Interviewer: The target is an ACT domain-containing protein from a Rhodospirillaceae bacterium.

Target sequence: MSADFHRPQPSSGHNKPTTYDFVVYAEATPDVMPRVLDQFAKRSLVSTRWYSASVDGFAPQLQIDVRVSGVDEHQACHIARCLERLVHVQEVATARG

Starting antibody Fv, numbered sequentially along each chain: VH: QVQLQQSGADLVRPGASVKLSCTASGFDITYKLMHWVKQRPEQGLEWIGRINARNGETKYAPKFQDKATLTADTSSNTAYLQLSSLTSEDTAVYYCGRLFSEGSWGQGTTLTVSS VL: DIVMTQSQKLMSTSVGDRVSITCKASQIVSNYVAWYQQKPGQSPKPLIYLASRRLTGVPDRFTGSGSGTDFTLTINNVQSDDLADYFCLQFYKDPLTFGAGTKLELK

Predicted complex (target, then binder):
């Protein structure tokens, strides 16, 4: 299915479905990236972009960057909390795309 | 709700040691990097270091290498900062936390080192 | 150590103004910069990560920009609730280092 979908009309708050970026910093283990992506797949969310890389910053980490559309702020915060509970996940940052 | 609760304010003498605590509720610190930051009055924030609570690995800023000791107790969901050989330069507010996640920083602990 | 310099220690402004707070790194830090807000008597609160990504719950009037060594936090349409200290942080390389902070006050 193509990524063409009609953007929902804006509401007075951030409860209208829109696009969110999730950045997950995790220990670089073989199983963490599949577990992160499963959080979206099990909610029937198709990411419009994903990217991962080893980062050389303040610790050896995997940075997993996932963009999804069709979620509102409440759903995005809930997904972020679920990501936070995953084994080897150290930090989760969520931003409106 | 996610929260970090830090130990209460403390007044100590120069030369003593102190152990500050930071207890998490609403999340498990086991898989987290827990950071500690010092803030002196009218000064900026200084990163002390971090601990991986799962395996105890630590990283310290060089200026705190011989001053600070970070530990974690996953059974009590608590991170600790021990400061040794206290001087007036250690008078500060100390924060524990995570950089970006919900409930990022605790409320801070005010430490006063005074004769 | 990477030094993060906020050249403006104090900025006076009025409600409705646009304010830009700058932060310069002593070496390249790519986009691994965050901005924190600290209101009086409170702990720091993250606003922006990866130089430009606004954390959920942060008002749209806060924007971050820059890459490499020069970074800017812009507050559009300043509100009285925005009175605070603002700190940049680099998390590119250990040790993590903060700018000295910029205090925003109303005229």
């Amino acid at each position: 299915m193509s990524a063409d979908f009609h953007r929902p009309q804006p509401s007075s708050g951030h409860n209208k479905p829109t696009t969110y970026d999730f950045v997950v910093y995790a220990e670089a283990t073989p199983d963490v990236m599949p577990r992160v992506l499963d959080q979206f797949a099990k909610r029937s969310l198709v990411s419009t972009r994903w990217y991962s890389a080893s980062v050389d910053g303040f610790a050896p980490q995997l940075q997993i960057d996932v963009r999804v559309s069709g979620v509102d702020e409440h759903q995005a915060c809930h997904i972020a909390r679920c990501l936070e509970r995953l084994v080897h996940v150290q930090e989760v940052a969520t931003a409106r795309g | 709700q996610v929260q970090l609760q830090q130990s209460g304010a403390d007044l100590v003498r120069p030369g003593a040691s102190v152990k500050l605590s930071c207890t998490a509720s609403g999340f498990d610190i086991t898989y987290k990097l827990m950071h500690w930051v010092k803030q002196r009055p009218e000064q900026g924030l200084e990163w002390i270091g971090r601990i991986n609570a799962r395996n105890g690995e630590t990283k310290y800023a060089p200026k705190f290498q011989d001053k600070a000791t970070l530990t974690a107790d996953t059974s009590s969901n608590t991170a600790y900062l021990q400061l040794s050989s206290l001087t007036s330069e250690d008078t500060a507010v100390y924060y524990c936390g995570r950089l970006f996640s919900e409930g990022s920083w605790g409320q801070g602990t005010t430490l006063t080192v005074s004769s | 150590d990477i030094v993060m310099t906020q050249s403006q220690k104090l900025m006076s402004t009025s409600v409705g103004d646009r304010v830009s707070i700058t932060c310069k790194a002593s070496q390249i830090v790519s986009n691994y910069v965050a901005w924190y807000q600290q209101k009086p008597g409170q702990s720091p609160k993250p606003l922006i990560y990866l130089a430009s990504r606004r954390l959920t719950g942060v008002p749209d009037r806060f924007t971050g920009s820059g890459s490499g060594t020069d970074f800017t936090l812009t507050i559009n349409n300043v509100q009285s609730d925005d009175l605070a200290d603002y700190f940049c942080l680099q998390f590119y390389k250990d040790p993590l280092t903060f700018g000295a902070g910029t205090k925003l006050e109303l005229k």

Designer: The structures and binding effects discussed here are a model's predictions, presumably reasonable guesses rather than measurements.

Interviewer: What happens with VH Y31R + VH R54K + VL D94E?

Designer: That mutant is predicted to bind much more weakly than the starting design. Originally, VH Tyr31 in CDR-H1 rests against target Val87 and His88, VH Arg54 in CDR-H2 forms a salt bridge with target Glu27, and VL Asp94 in CDR-L3 lies against target Phe58. The mutant has no reliable placement on the target, so its new contacts are unknown.

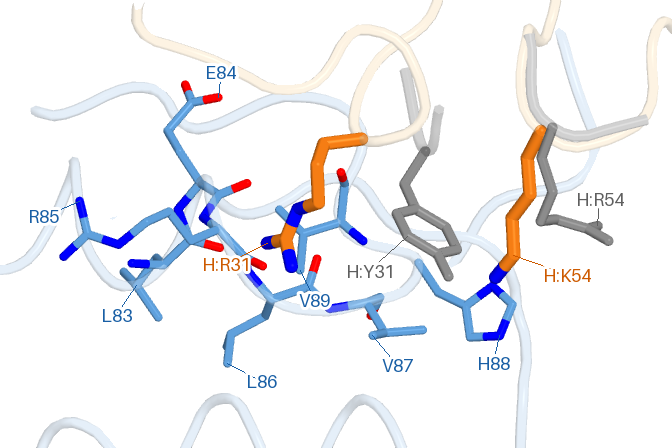
VH Y31R + VH R54K, overlaid on the earlier pose near target Glu84, Val87 and His88, with old side chains gray, new ones orange and target residues blue. Only one of the repeated predictions is pictured each time, with dashes for its possible hydrogen bonds; the text follows the consensus of the predictions, so the two can differ.

Interviewer: And just VH Y31R + VH R54K?

Designer: It is strongly disfavored too, so the VL replacement isn't needed for the predicted loss. Again the pose is uncertain. Lysine keeps the charge at VH 54 but has less reach toward target Glu27, while arginine at VH 31 trades a flat ring for a flexible, charged chain. Either could matter.

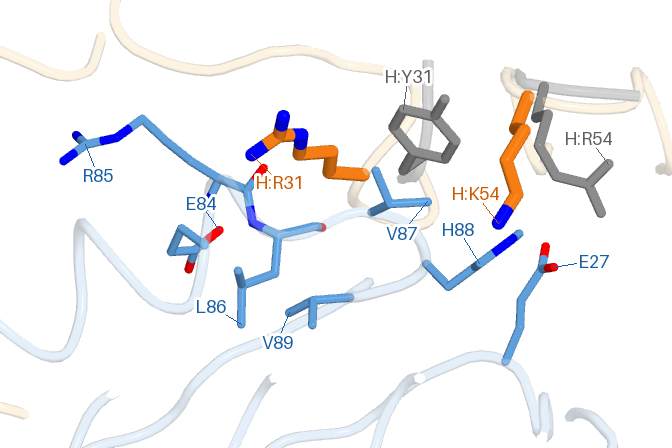
VH Y31R + VH R54K, laid onto the earlier pose beside target Glu27, Val87 and His88.

Interviewer: How about VH Y31R + VH S101G?

Designer: The pair is predicted to weaken binding greatly, with no dependable pose. Glycine removes the hydroxyl of VH Ser101, a CDR-H3 residue that hydrogen-bonds to target Glu84, Glu91 and the Val92 backbone. Still, VH Y31R is common to all three mutants, which makes the lost ring my main suspect, though that replacement never appears alone.

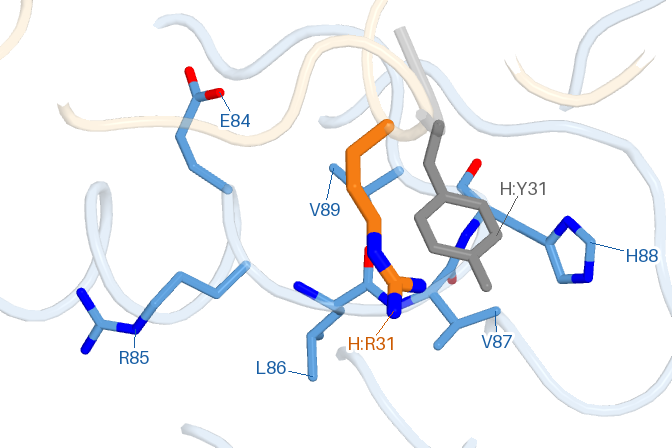
VH Y31R, superimposed on the earlier pose near target Val87, His88 and Val89.

Interviewer: What does VH S101G + VL Y49I do?

Designer: It is predicted to bind far more tightly, and becomes the running best. VH Gly101 gives up the serine's hydrogen bonds and only grazes target Val92. At framework position VL 49, tyrosine lay across target Val23, Ala93 and Ala95, whereas isoleucine meets just Ala93. Meanwhile, VL Arg54 gains a backbone-to-backbone hydrogen bond with target Arg96. Perhaps the smaller hydrophobic side chain lets CDR-L2 settle against that strand, but the pair doesn't separate the two effects.

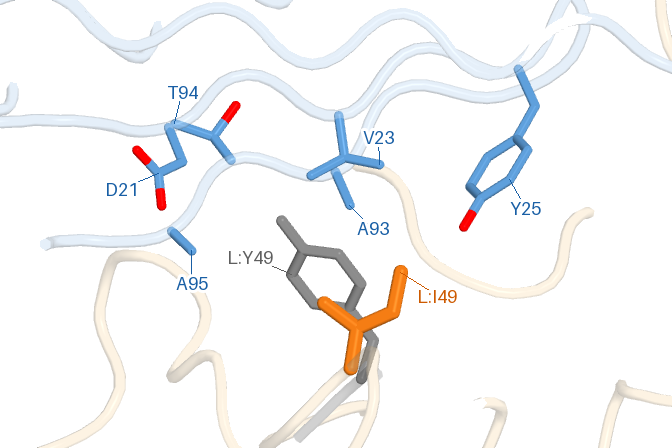
VL Y49I beside target Val23, Ala93 and Ala95.

Interviewer: With those two carried forward, what about VH K32D + VH R50K + VL R53Y?

Designer: The calculation heavily disfavors it and finds no convincing pose. VH Lys32 had a salt bridge to target Glu84 and hydrogen bonds to the backbone of Glu84 and Val89, where aspartate would probably be repelled. VH Arg50 hydrogen-bonded to the target Phe58 backbone. VL Arg53, despite sitting near target Arg49, paired with target Asp21 and Asp65, and tyrosine cannot make those salt bridges. Losing positive charge at two acidic sites is a plausible cause.

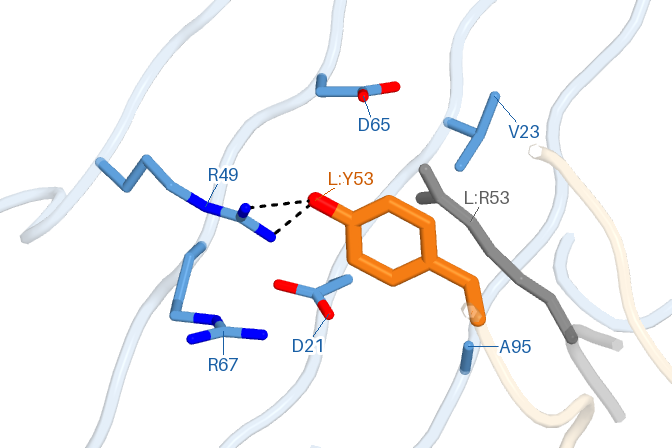
VL R53Y near target Asp21, Arg49 and Asp65.

Interviewer: How does VL I49Y + VL R54Q + VL K93R fare?

Designer: It is predicted to be very harmful. The restored VL Tyr49 touches target Val23 as well as Ala93. VL Gln54 hydrogen-bonds to target Arg96, but the backbone-to-backbone bond is gone. In CDR-L3, VL Lys93 only brushed target Gly57, and arginine finds no lasting partner. This fits the idea that a bulky VL 49 hinders the backbone pairing, although the VL 54 replacement could also be responsible.

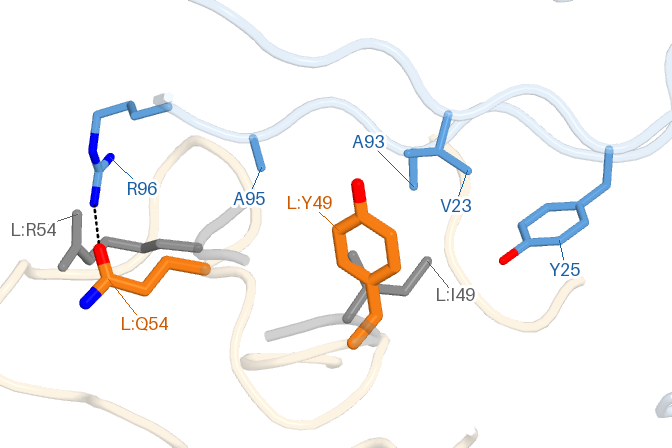
VL I49Y + VL R54Q with target Val23, Ala93 and Arg96.

Interviewer: What about VH R98K + VL Y32N + VL Y92D?

Designer: This mutant is predicted to strengthen binding, and all three replacements enter the running best. VH Lys98 in CDR-H3 keeps the arginine's salt bridge to target Glu84 while losing its packing against Glu91. In CDR-L1, VL Tyr32 leaned on target Val55, and asparagine has no persistent contact. VL 92 stays peripheral, skimming target Gly57 before and both Asp56 and Gly57 afterward. VH Gly101 gains a backbone hydrogen bond to target Glu91. Shedding bulk may ease the fit, but the contacts don't single out a cause.

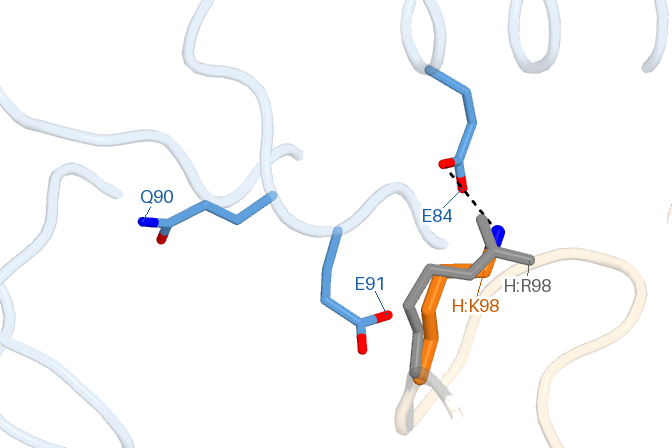
VH R98K near target Glu84, Gln90 and Glu91.

Interviewer: On that background, what does VH Y31F + VL I49R give?

Designer: Much weaker predicted binding, and no trustworthy pose. Phenylalanine preserves the ring that lay against target Val87 and His88. Arginine is the more drastic replacement, putting a long, charged side chain where VL Ile49 met target Ala93. I suspect that hydrophobic spot accommodates it poorly.

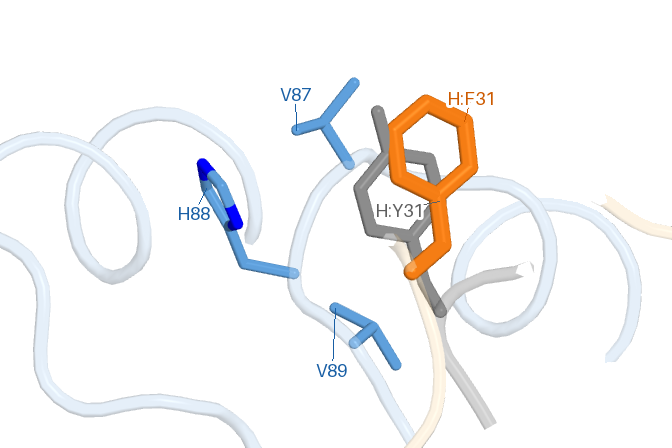
VH Y31F beside target Val87, His88 and Val89.

Interviewer: And VH R50N + VH L99Y?

Designer: The pair is predicted to be harmless but no help, so the running best stays. VH Asn50 keeps the hydrogen bond to the target Phe58 backbone, though it loses the arginine's packing against Phe58 and Ala59. VH Tyr99, like leucine, touches target Phe58 and bonds through its backbone to Glu91. Both positions seem to have some latitude while those interactions survive.

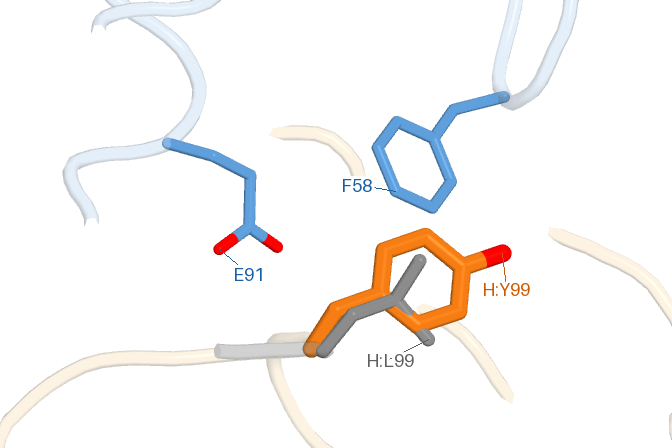
VH L99Y with target Phe58 and Glu91.

Interviewer: What is the prediction for VH K32H + VH R54H + VL F91W?

Designer: It is predicted to weaken binding sharply. VH His32 still hydrogen-bonds to the target backbone, now at Glu84 and Gln90, but lacks the Glu84 salt bridge. VH His54 loses the bridge to target Glu27 and hardly reaches His88. VL Trp91 adds target Tyr25 to the phenylalanine's Phe58 contact, and VH Leu33 picks up target Ala59, while VL Ile49 leaves target Ala93. Histidine is short and mostly neutral, so the extra packing probably cannot repay the lost charge pairs.

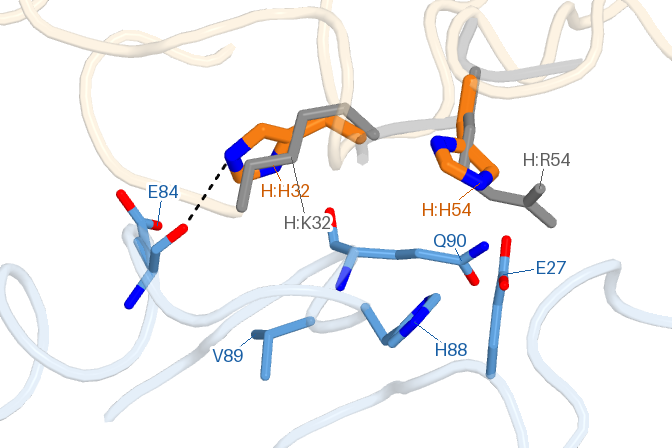
VH K32H + VH R54H near target Glu27, Glu84, His88 and Gln90.

Interviewer: How about VH F100I + VL L50F?

Designer: That is strongly disfavored by the calculation. VH Phe100 in CDR-H3 touched target Tyr25 and Phe58. Isoleucine keeps Phe58 and the backbone bond to Glu91, but swaps Tyr25 for Ala93. VL Phe50 in CDR-L2 retains the leucine's contact with target Val23 and adds Gln63. Nearby, VL Thr56 gains hydrogen bonds to target Thr94 but leaves Tyr20, VL Ile49 loses target Ala93, and VH Gly101 loses its bond to target Glu91. Removing one ring and adding another may unsettle the fit against the target's strands.

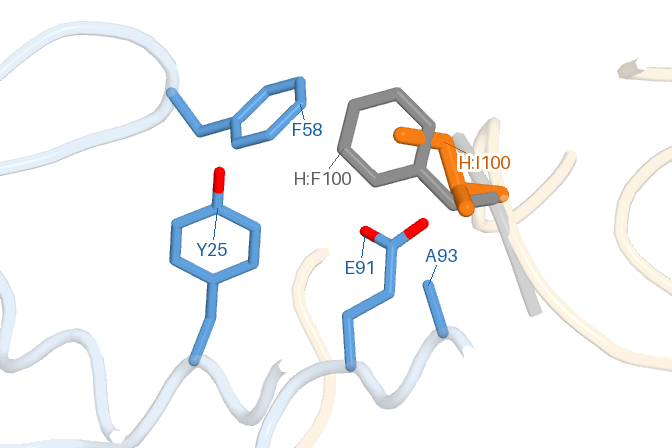
VH F100I among target Tyr25, Phe58, Glu91 and Ala93.

Interviewer: What if two original residues return, with VH K98R + VH G101S?

Designer: Predicted binding is essentially unchanged, and the running best stands. VH Arg98 bridges to target Glu84 just as lysine does. VH Ser101 keeps the backbone bond to target Glu91 and recovers hydrogen bonds to Glu84, Glu91 and the Val92 backbone, without apparent benefit. That suggests the earlier gains owe more to the VL replacements, including VL Y49I.

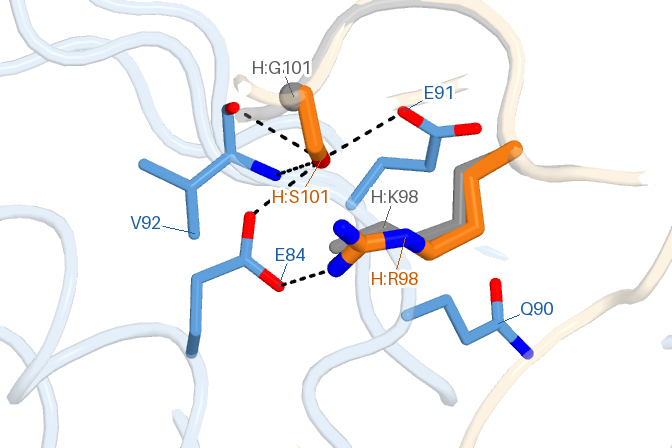
VH K98R + VH G101S near target Glu84, Glu91 and Val92.

Interviewer: What happens with VL L50I + VL F91V + VL L96Y?

Designer: This mutant is predicted to bind more weakly. VL Ile50 still meets target Val23, but VL Val91 and VL Tyr96 in CDR-L3 both lose the contact their predecessors made with target Phe58. VH His35 and VH Leu99 lose that ring too, and VH Arg50 no longer bonds to its backbone. Target Phe58 instead lies against VH Glu57 and VH Lys59, so it seems to have slipped from its pocket between the chains.

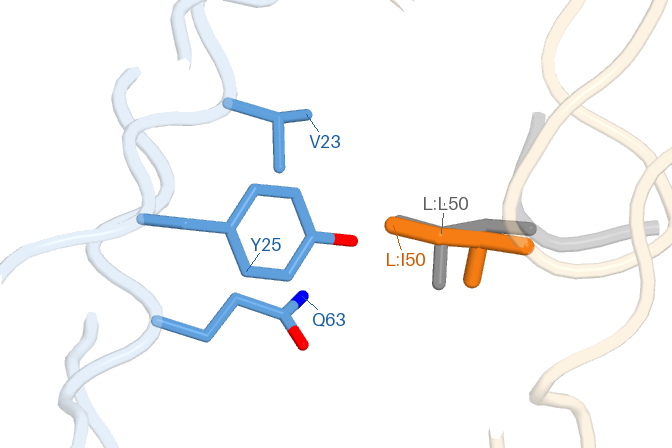
VL L50I beside target Val23, Tyr25 and Gln63.

Interviewer: And VH Y31F + VL L50Y + VL R54I?

Designer: It is predicted to be harmful. VH Phe31 keeps the tyrosine's contacts with target Val87 and His88, which points further toward VL I49R in the earlier pair. VL Tyr50 holds target Val23 and adds hydrogen bonds to Tyr25 and Gln63. VL Ile54 keeps the backbone pairing with target Arg96 and also packs against it. VH Gly101 loses its bond to target Glu91, but contacts are mostly gained, so they don't explain the result well.

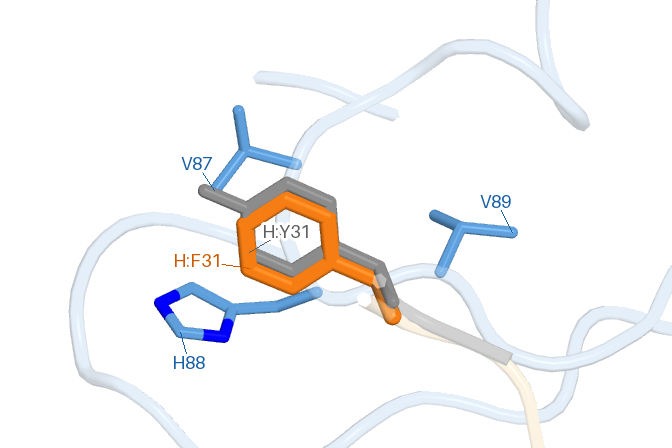
VH Y31F with target Val87, His88 and Val89.

Interviewer: What about VH K98R + VL D92Y?

Designer: The calculation is about neutral on it, leaving the running best in place. VH Arg98 maintains the salt bridge to target Glu84. VL Tyr92 skims target Asp56 and Gly57 like the aspartate, plus Phe58, while VH His35 and VH Phe100 lose contact with that ring. Since undoing these two replacements costs little, VL Y32N probably accounts for the gain they arrived with.

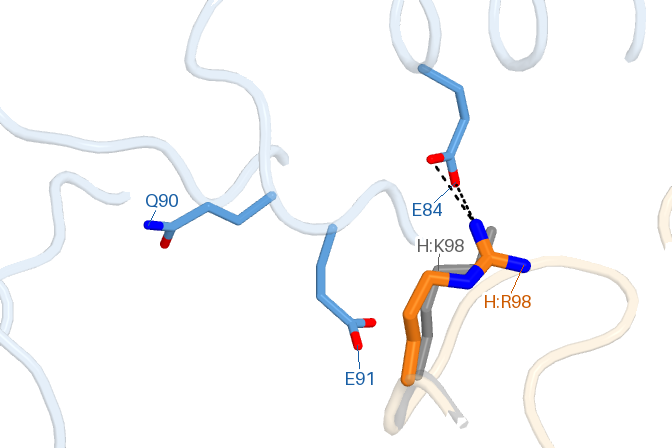
VH K98R beside target Glu84, Gln90 and Glu91.

Interviewer: Which design is best overall?

Designer: The one carrying VH R98K + VH S101G + VL Y32N + VL Y49I + VL Y92D. It is predicted to bind far more tightly than the start, with a confidently modelled interface.

Its sequence: VH: QVQLQQSGADLVRPGASVKLSCTASGFDITYKLMHWVKQRPEQGLEWIGRINARNGETKYAPKFQDKATLTADTSSNTAYLQLSSLTSEDTAVYYCGKLFGEGSWGQGTTLTVSS VL: DIVMTQSQKLMSTSVGDRVSITCKASQIVSNNVAWYQQKPGQSPKPLIILASRRLTGVPDRFTGSGSGTDFTLTINNVQSDDLADYFCLQFDKDPLTFGAGTKLELK

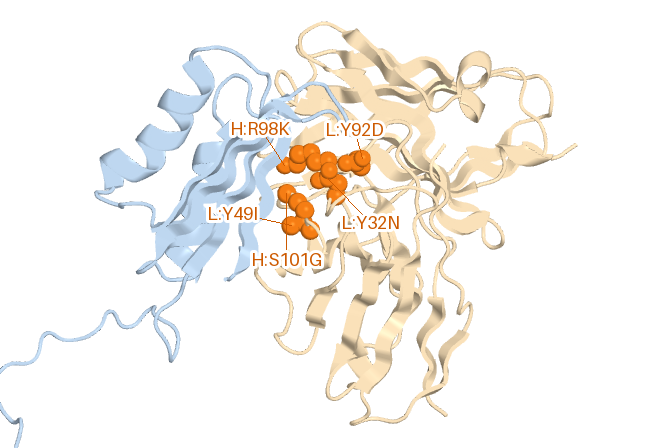
The whole final complex, with the target pale blue, the binder pale orange and side chains that differ from the start as orange spheres.

Interviewer: So what does this target want from a binder?

Designer: The predictions favor a pocket around target Phe58, lined by VH Leu33, His35, Leu99 and Phe100 with VL Phe91 and Leu96, and a hydrogen bond from VH 50 to the Phe58 backbone. They favor positive side chains facing the target's acids: VH Lys32 and either lysine or arginine at VH 98 for Glu84, VH Arg54 for Glu27, and VL Arg53 for Asp21 and Asp65. VH Glu102 complements target Arg81. Rings appear to suit VH 31, against target Val87 and His88, and VH 100, against target Tyr25.

Along the target's strand, the favored designs make backbone hydrogen bonds from CDR-H3 to Glu91 and from CDR-L2 to Thr94 and Arg96, with compact, hydrophobic VL Ile49 against Ala93. They also carry asparagine instead of tyrosine at VL 32.

Although these lessons come from combined replacements, the predictions argue against arginine at VH 31, bulk or charge at VL 49, rings at VL 50, giving up the salt bridges, and disturbing the pocket for target Phe58. Extra contacts alone don't make a mutant more favored.